# Substitutions in a minibinder against glucose 1-dehydrogenase

The target is a bacterial glucose 1-dehydrogenase.

Target sequence: MRLDGKTAIVVGAANGIGRATALAFAAAGASVACADVEAAGAKTTAADIERGGGRTLPIHLDVTESASCRAAVGATVERFGGVDVLLYGAADDDRTATVLELDEAAWDRVVRVNLTGAFLMAKATIPAMITRGGGSIILIASQLGRVGSPGRPAYCATKGALIQLAKVLAADHAAQGIRANTLSPGAVETRRMLRRWKTMEEARTVMAPKHLLGRLGQPDEIAQAALYLASDASRFMTGSDLLIDGGYTAV

Starting binder sequence: MDEATEQYERYVEFAKKMTNEELRDFIEVIRAMLRAVGDDDDKSDIRDDLYDLLTATFIVLFANEDNQ

Computed backbone of the complex, before any changes:
């Protein structure tokens, strides 16, 4: 699966799935804008791509600000001449809390990052894709967009909403050559797990049994699925959810 | 907050001191600097810093236009 001559914006590129995806897209021949609110992490990912001989640009991006989303697309177009792929991997997570316990500010924050930010980035990016004659939008959802998890109402709600948003983006922009899909991982070994768990070993002990494969996914396993969705190999796939969850939701 | 994020925030605060006409002129100055740097692999840090400045300048200009 090759991305030669394509330009990708990877949102959430500082770590985890977004970093692995930025590296995989660059290795496949894409020019990659590494966008994150954590500017140092975005620069680290970009430096690693450049050492591998890839074309790249680190970008500071706050997905909750419309002007920041538009500026990130503007800088990408300035550097690389257009946008062909948007990978939206920014996410926030709530603490374990039922809706009775979760305060409205925490709910609003998760909604703004996970859902509103995807809307703002799609809104900013689609005009550039139309100018290019098409594109691929990939929204990182979750297995928790398909099934619930106790104590995670905001996260689960937003990840389900992304699955529906991709269908509408696909329906509205198919005639303009734009495909839109969600990518739904199971639990993946990333630093995000350490927001909920003291150690990765503790996370594995709890989460691995929930997967039929008896383990968590690795970021590069998700990045390969993202590469498929970004490439012409998936040219008949739009409005769909690519589930890669180790069997989490199968039973 | 890391030093790279603090540097970016300083660029945004600097850009806020300019009028929209000055911001548009400043964008052209940054573009000229970027042309001079080109794609030289030895200058990637300078190029990335200039794109941080360009991005910060864009964000202030776009935010100002949204409020008009």

All structures and binding effects here are computed, and it would take experiments to confirm them.

## Step 1: D41H and S44V

The binder's loop residue Asp41 sits near the like charge of target Glu50, while Ser44 in helix 3 hydrogen-bonds to that glutamate. Together, D41H and S44V are predicted to stabilize the complex, and both are carried forward. His41 only grazes Glu50, and Val44 packs against it. Less repulsion, added packing or both could explain the gain.

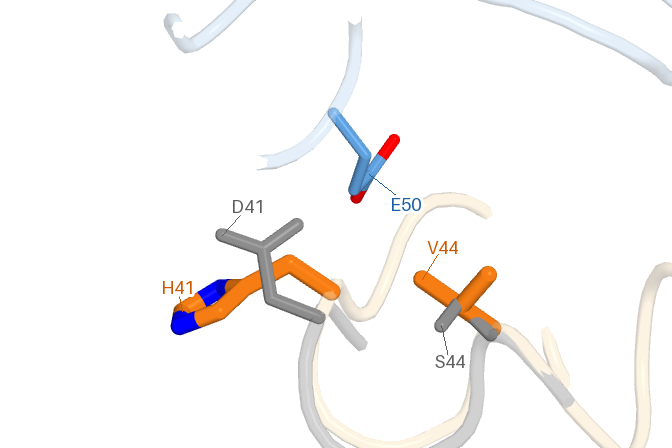
D41H and S44V beside target Glu50, with old side chains in gray, new ones in orange and target residues in blue. Dashes in these pictures mark polar contacts in a single prediction; only those that persist from model to model count as bonds in the text.

## Step 2: L54N

L54N replaces a helix 3 leucine that rests against target Glu78. The substitution is predicted to destabilize the complex greatly, and no reliable pose emerges. Leucine probably covers the hydrocarbon part of the glutamate in a way that polar asparagine cannot.

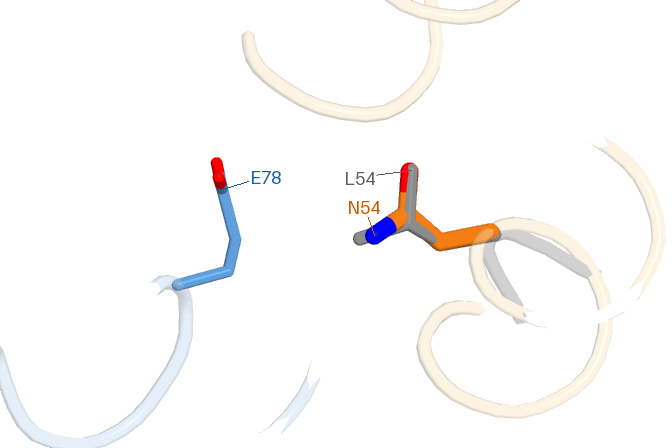
L54N near target Glu78, superimposed on the earlier design's pose.

## Step 3: R47N

In the best design so far, Arg47 of helix 3 lies near another positive charge, target Arg79. R47N is predicted to destabilize the complex. Asn47 hardly reaches Arg79, so the repulsion should be gone. Arginine may earn its place by attracting target Glu50, its salt-bridge partner in the starting design.

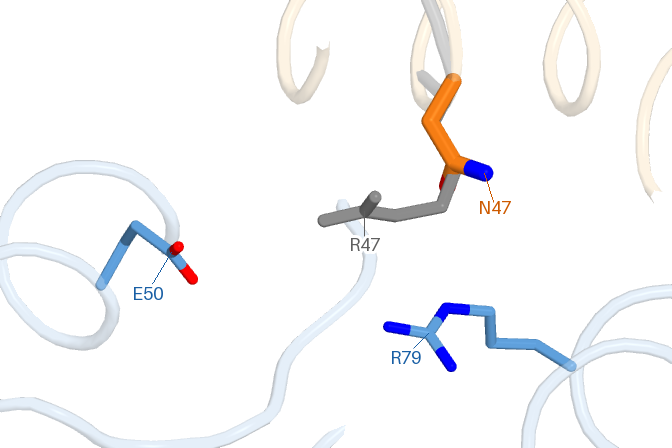
R47N with target Glu50 and Arg79.

## Step 4: H41T and R47W

H41T changes the loop histidine that brushes target Glu50, and R47W changes the arginine near target Arg79. The prediction is a strongly destabilized complex, with no dependable binding geometry. Losing Arg47 may hurt again, but that cannot be separated from the bulk of tryptophan or the loop change.

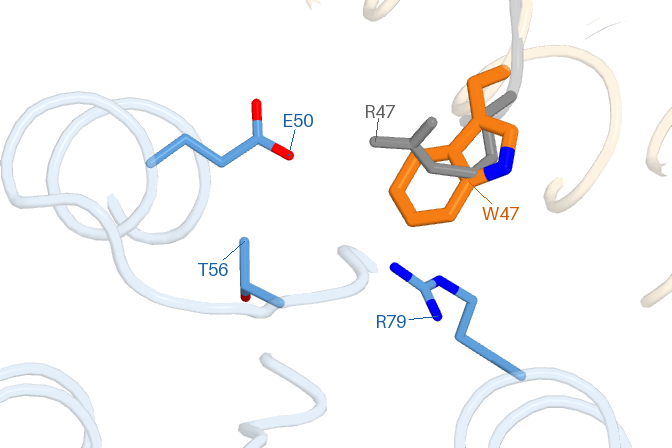
R47W with target Glu50, Thr56 and Arg79.

## Step 5: Y8T, D48Y and Y51H

Binder Tyr8 in helix 1 lies against target His60. In helix 3, Asp48 touches target Pro58, while Tyr51 contacts target Leu57, Glu78 and Arg79 and hydrogen-bonds to the Arg79 backbone. With Y8T, D48Y and Y51H, predicted stability is about the same, so the set is not kept.

Thr8 still meets His60. Tyr48 spreads over target Glu50, Leu57 and Pro58 and hydrogen-bonds to Glu50, and the backbone of binder Phe62 gains a hydrogen bond to target Arg70. His51, however, gives up Glu78 and the bond to Arg79. Gains and losses may cancel.

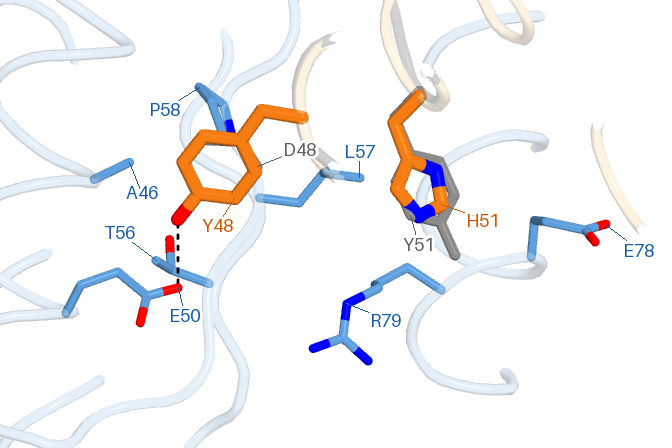
D48Y and Y51H among target residues including Glu50, Leu57, Pro58, Glu78 and Arg79.

## Step 6: Y51E and I59Y

Y51E replaces the tyrosine lying across target Leu57, Glu78 and Arg79, and I59Y replaces a helix 3 isoleucine touching target Ala67, Ser68 and Ala71. The pair leaves predicted stability essentially unchanged and is set aside.

Glu51 keeps Leu57 and forms a salt bridge with Arg79. Tyr59 trades Ala71 for packing and a hydrogen bond with target Glu65, and binder Ala4 picks up target Ala40. These contacts may offset the loss of the ring at position 51.

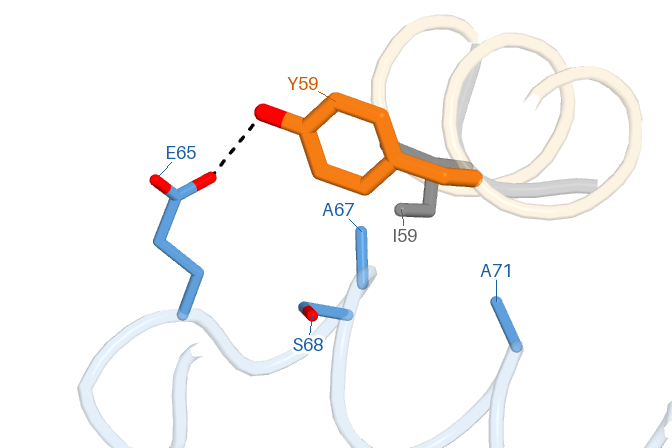
I59Y with target Glu65, Ala67, Ser68 and Ala71.

## Step 7: K16E, D39E and Y51E

Here Y51E removes the same tyrosine alongside K16E and D39E. Lys16 in helix 1 has no lasting target contact, whereas the binder's loop residue Asp39 forms salt bridges with target Arg55 and Arg79. The combination is predicted to destabilize the complex severely. With no trustworthy pose, contacts cannot explain why, though Glu51 may be costly without Tyr59 to compensate.

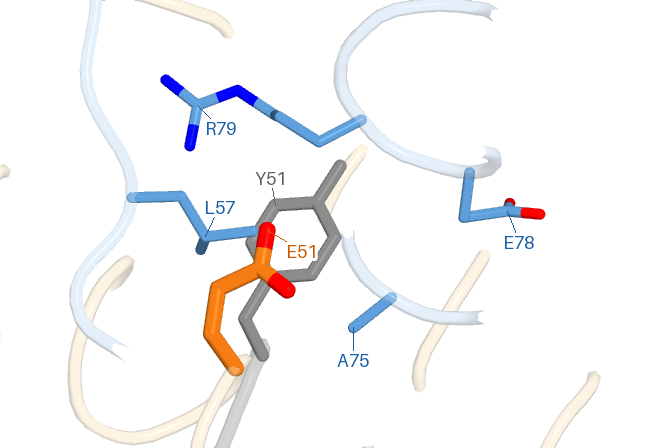
Y51E with target Leu57, Ala75, Glu78 and Arg79.

## Step 8: A4W and Y8T

A4W and Y8T both fall in helix 1, where Ala4 touches target Ala39 and Lys43 and Tyr8 touches target His60. The complex is predicted to be about as stable as before, and neither is adopted. Trp4 extends to target Pro58, but Thr8 only skims His60 and binder Asp52 loses its salt bridge to Lys43. The extra packing may just cover those losses.

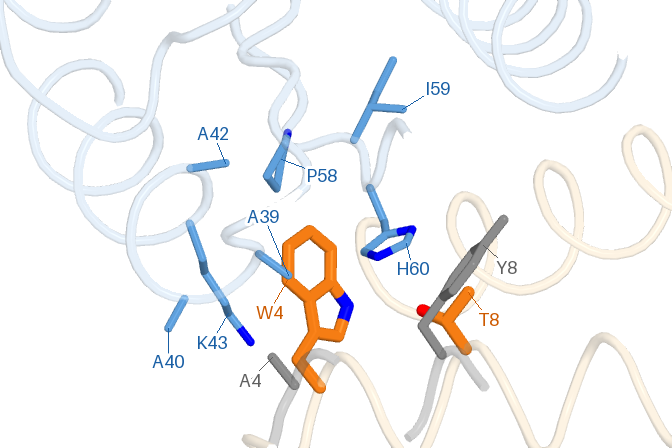
A4W and Y8T with target residues including Ala39, Lys43, Pro58 and His60.

## Step 9: D2G, D39H and A63L

On the binder, Asp2 near the N-terminus contacts target Ala40, Asp39 pairs with target Arg55 and Arg79, and Ala63 in helix 3 lightly touches target Ala67. A large destabilization is predicted for D2G, D39H and A63L, and the binder cannot be placed with confidence. Removing an acid from beside two arginines is a plausible cause, although the other substitutions may contribute.

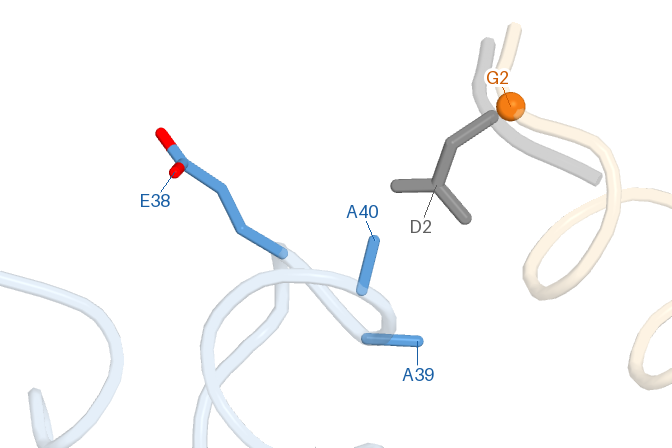
D2G with target Glu38, Ala39 and Ala40.

## Step 10: T5V and F58Q

Thr5 in helix 1 hydrogen-bonds to the backbone of target Ala39, and Phe58 in helix 3 covers target Ala71 and Gly74. T5V with F58Q is predicted to destabilize the complex markedly.

Val5 makes only glancing contact with target Val37, Ala39 and His60, Gln58 scarcely meets Ala71, and binder Leu54 comes off target Glu78. Valine lacks the hydroxyl for the hydrogen bond, and glutamine probably suits a flat alanine and glycine patch less well than a ring does. Either loss could dominate.

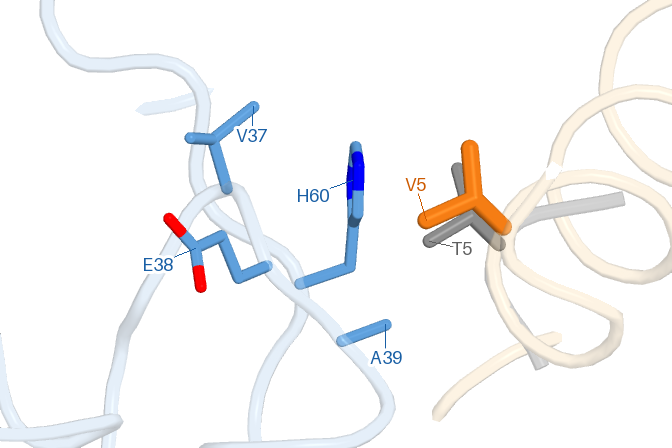
T5V with target Val37, Glu38, Ala39 and His60.

## Step 11: D39E

D39E alone lengthens the binder acid that pairs with target Arg55 and Arg79. It is predicted to be roughly neutral for stability, so Asp39 stays. Glu39 retains both salt bridges, suggesting that charge matters more than length here. The loss in step 7 therefore probably comes from K16E, Y51E or the combination.

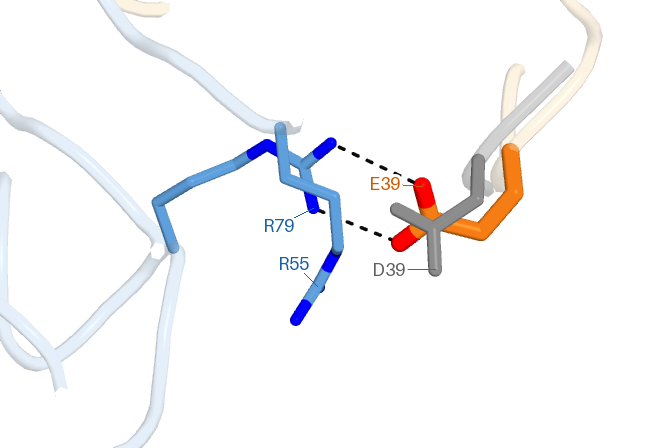
D39E with target Arg55 and Arg79.

## Step 12: L54K and D66E

In helix 3, Leu54 leans on target Glu78 and Asp66 forms a salt bridge with target Arg70. L54K with D66E is predicted to destabilize the complex heavily, leaving its geometry uncertain. Lysine might look like a natural partner for Glu78, but this result and step 2 both fit a need for nonpolar packing there. A cost from D66E cannot be excluded.

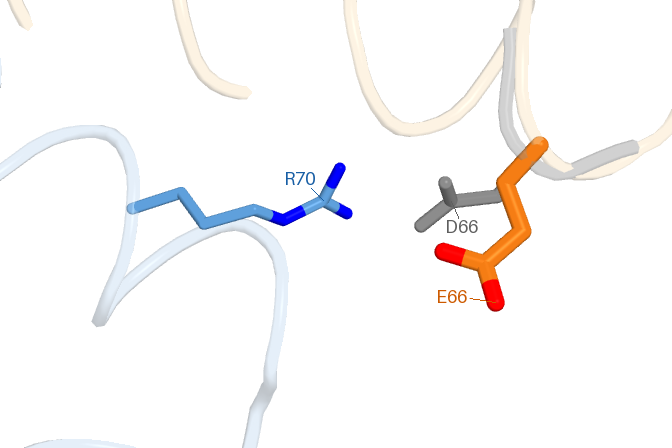
D66E near target Arg70, overlaid on the earlier design's pose.

## Step 13: D52L

Asp52 in helix 3 forms a salt bridge with target Lys43. For D52L, the prediction is a sharply destabilized complex without a well-defined pose. Leucine offers the lysine no countercharge, which is the likely problem. Step 8 loses this bridge at little net cost, though, so the acid may matter beyond that one contact.

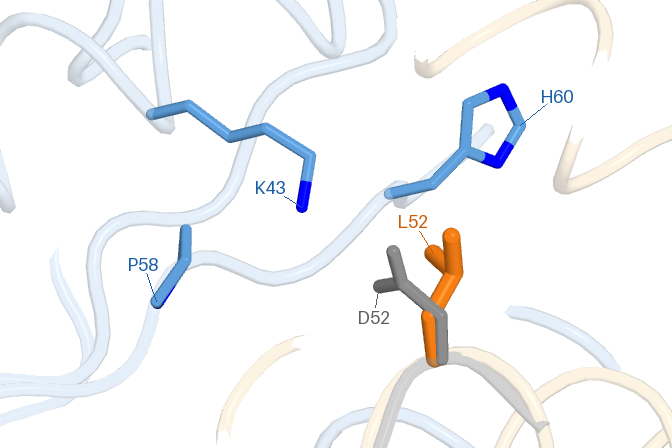
D52L with target Lys43, Pro58 and His60, placed on the earlier design's pose.

## Step 14: A4V, D39W and R47Q

Binder Ala4 sits against target Ala39 and Lys43, binder Asp39 bridges target Arg55 and Arg79, and binder Arg47 lies near Arg79. A4V, D39W and R47Q together are predicted to destabilize the complex greatly, and no convincing pose results. The lost charges at positions 39 and 47 are both suspects, in line with steps 9 and 3.

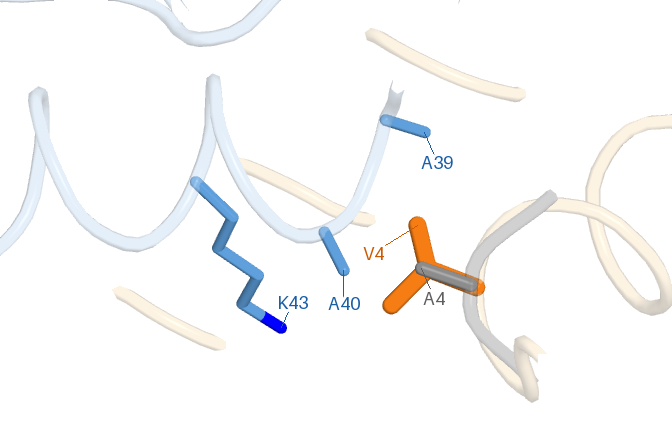
A4V with target Ala39, Ala40 and Lys43.

## Step 15: D48Y, Y51F and E65L

Along helix 3, Asp48 touches target Pro58, Tyr51 contacts target Leu57, Glu78 and Arg79, and the binder's own Glu65 has no consistent target partner. D48Y, Y51F and E65L are predicted to stabilize the complex, and all three join the best design so far.

Tyr48 packs against target Ala46, Glu50, Leu57 and Pro58 and hydrogen-bonds to Glu50. Phe51 loses the hydrogen bond to the Arg79 backbone but keeps the tyrosine's packing and adds target Ala75. Leu65 remains without a regular contact. Comparison with step 5 suggests that Tyr48 pays off when position 51 keeps a large hydrophobic ring, but none of the three is tested alone.

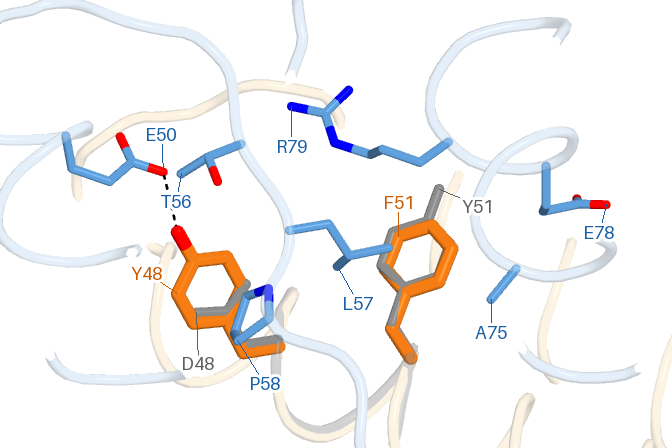
D48Y and Y51F among target residues including Glu50, Leu57, Pro58, Ala75 and Arg79.

## Step 16: R31E

Arg31 in helix 2 lies along target Glu78 and forms a salt bridge with it. Reversing its charge with R31E is predicted to destabilize the complex strongly. No pose can be trusted, but the likely cause is that attraction has become repulsion between two acids.

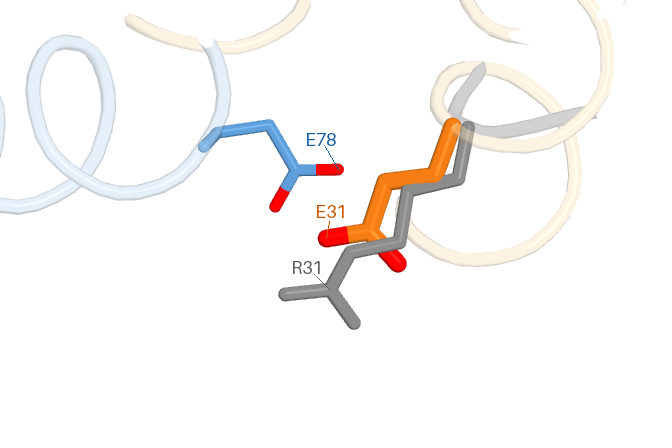
R31E near target Glu78, superimposed on the earlier design's pose.

## Step 17: D52Q

D52Q puts a neutral amide in place of the binder aspartate paired with target Lys43. A large destabilization of the complex is predicted. Gln52 finds no persistent partner on the target. Taken with D52L, this suggests that the position needs a negative charge and that polarity alone is not enough.

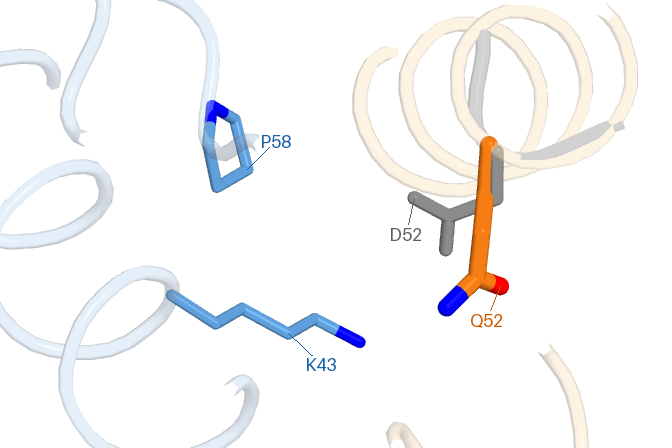
D52Q with target Lys43 and Pro58.

## Step 18: I59Y

I59Y, now on its own, replaces the isoleucine resting on target Ala67, Ser68 and Ala71. It is predicted to stabilize the complex and is kept.

Tyr59 holds on to Ala67 and Ser68, leaves Ala71, and both packs against and hydrogen-bonds to target Glu65. Elsewhere, binder Ala4 gains target Ala40, while binder Arg47 loses a salt bridge it had regained with target Glu50. The longer reach and hydroxyl of tyrosine probably account for the gain, which Y51E may mask in step 6.

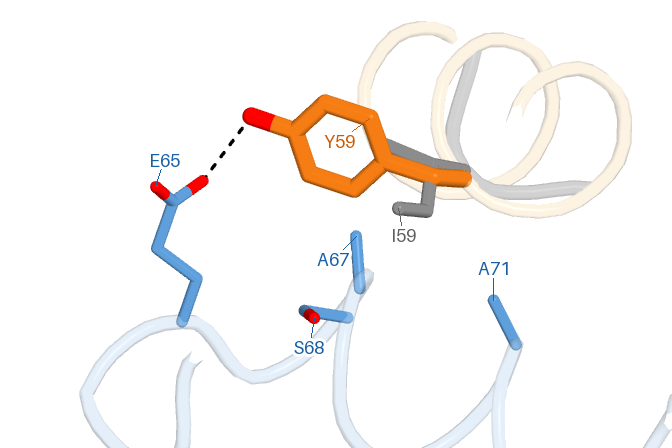
I59Y beside target Glu65, Ala67, Ser68 and Ala71.

## The best design and what this target wants

The best design overall carries D41H, S44V, D48Y, Y51F, I59Y and E65L. Its interface is modelled with confidence, and its complex is predicted to be far more stable than the starting one.

Final binder sequence: MDEATEQYERYVEFAKKMTNEELRDFIEVIRAMLRAVGDDHDKVDIRYDLFDLLTATFYVLFANLDNQ

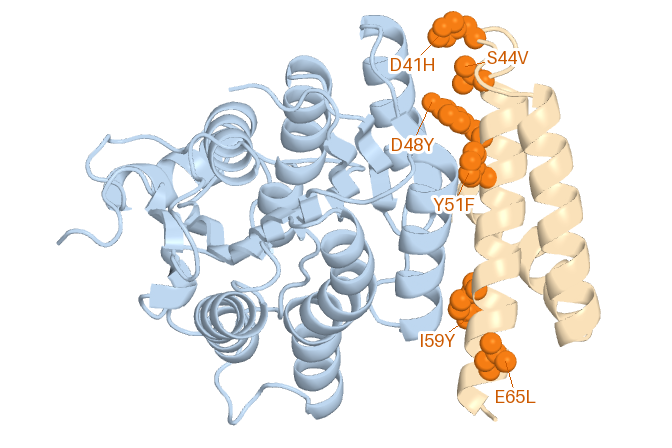
The whole final complex, with the target in pale blue, the binder in pale orange and side chains that differ from the start as orange spheres.

The predictions favor an aromatic and nonpolar face along binder helix 3. Phe51 lies over target Leu57, Glu78 and Arg79, and Leu54 lies against Glu78. Binder Thr55, Phe58 and Phe62 cover the target helix around Ala71, although positions 55 and 62 are never varied. Tyrosines at binder positions 48 and 59 combine packing with hydrogen bonds to target Glu50 and Glu65, respectively, and the evidence is most direct for Tyr59.

Around that face, the predictions favor matched charges: binder Arg31 for target Glu78, binder Asp52 for target Lys43, and either acid at binder position 39 for target Arg79. Binder Asp66 also pairs with target Arg70, while Thr5 and Tyr8 in helix 1 hold target Ala39 and His60. Near target Glu50, the binder fares better with His41 and Val44 than with the original aspartate and serine.

The predictions argue against polar or charged side chains at binder position 54, a neutral residue at 52, an acid at 31, and replacing Arg47, despite its positive neighbor. Losing the acid at 39 or the ring at 58 also looks risky, though that evidence comes only from combined substitutions.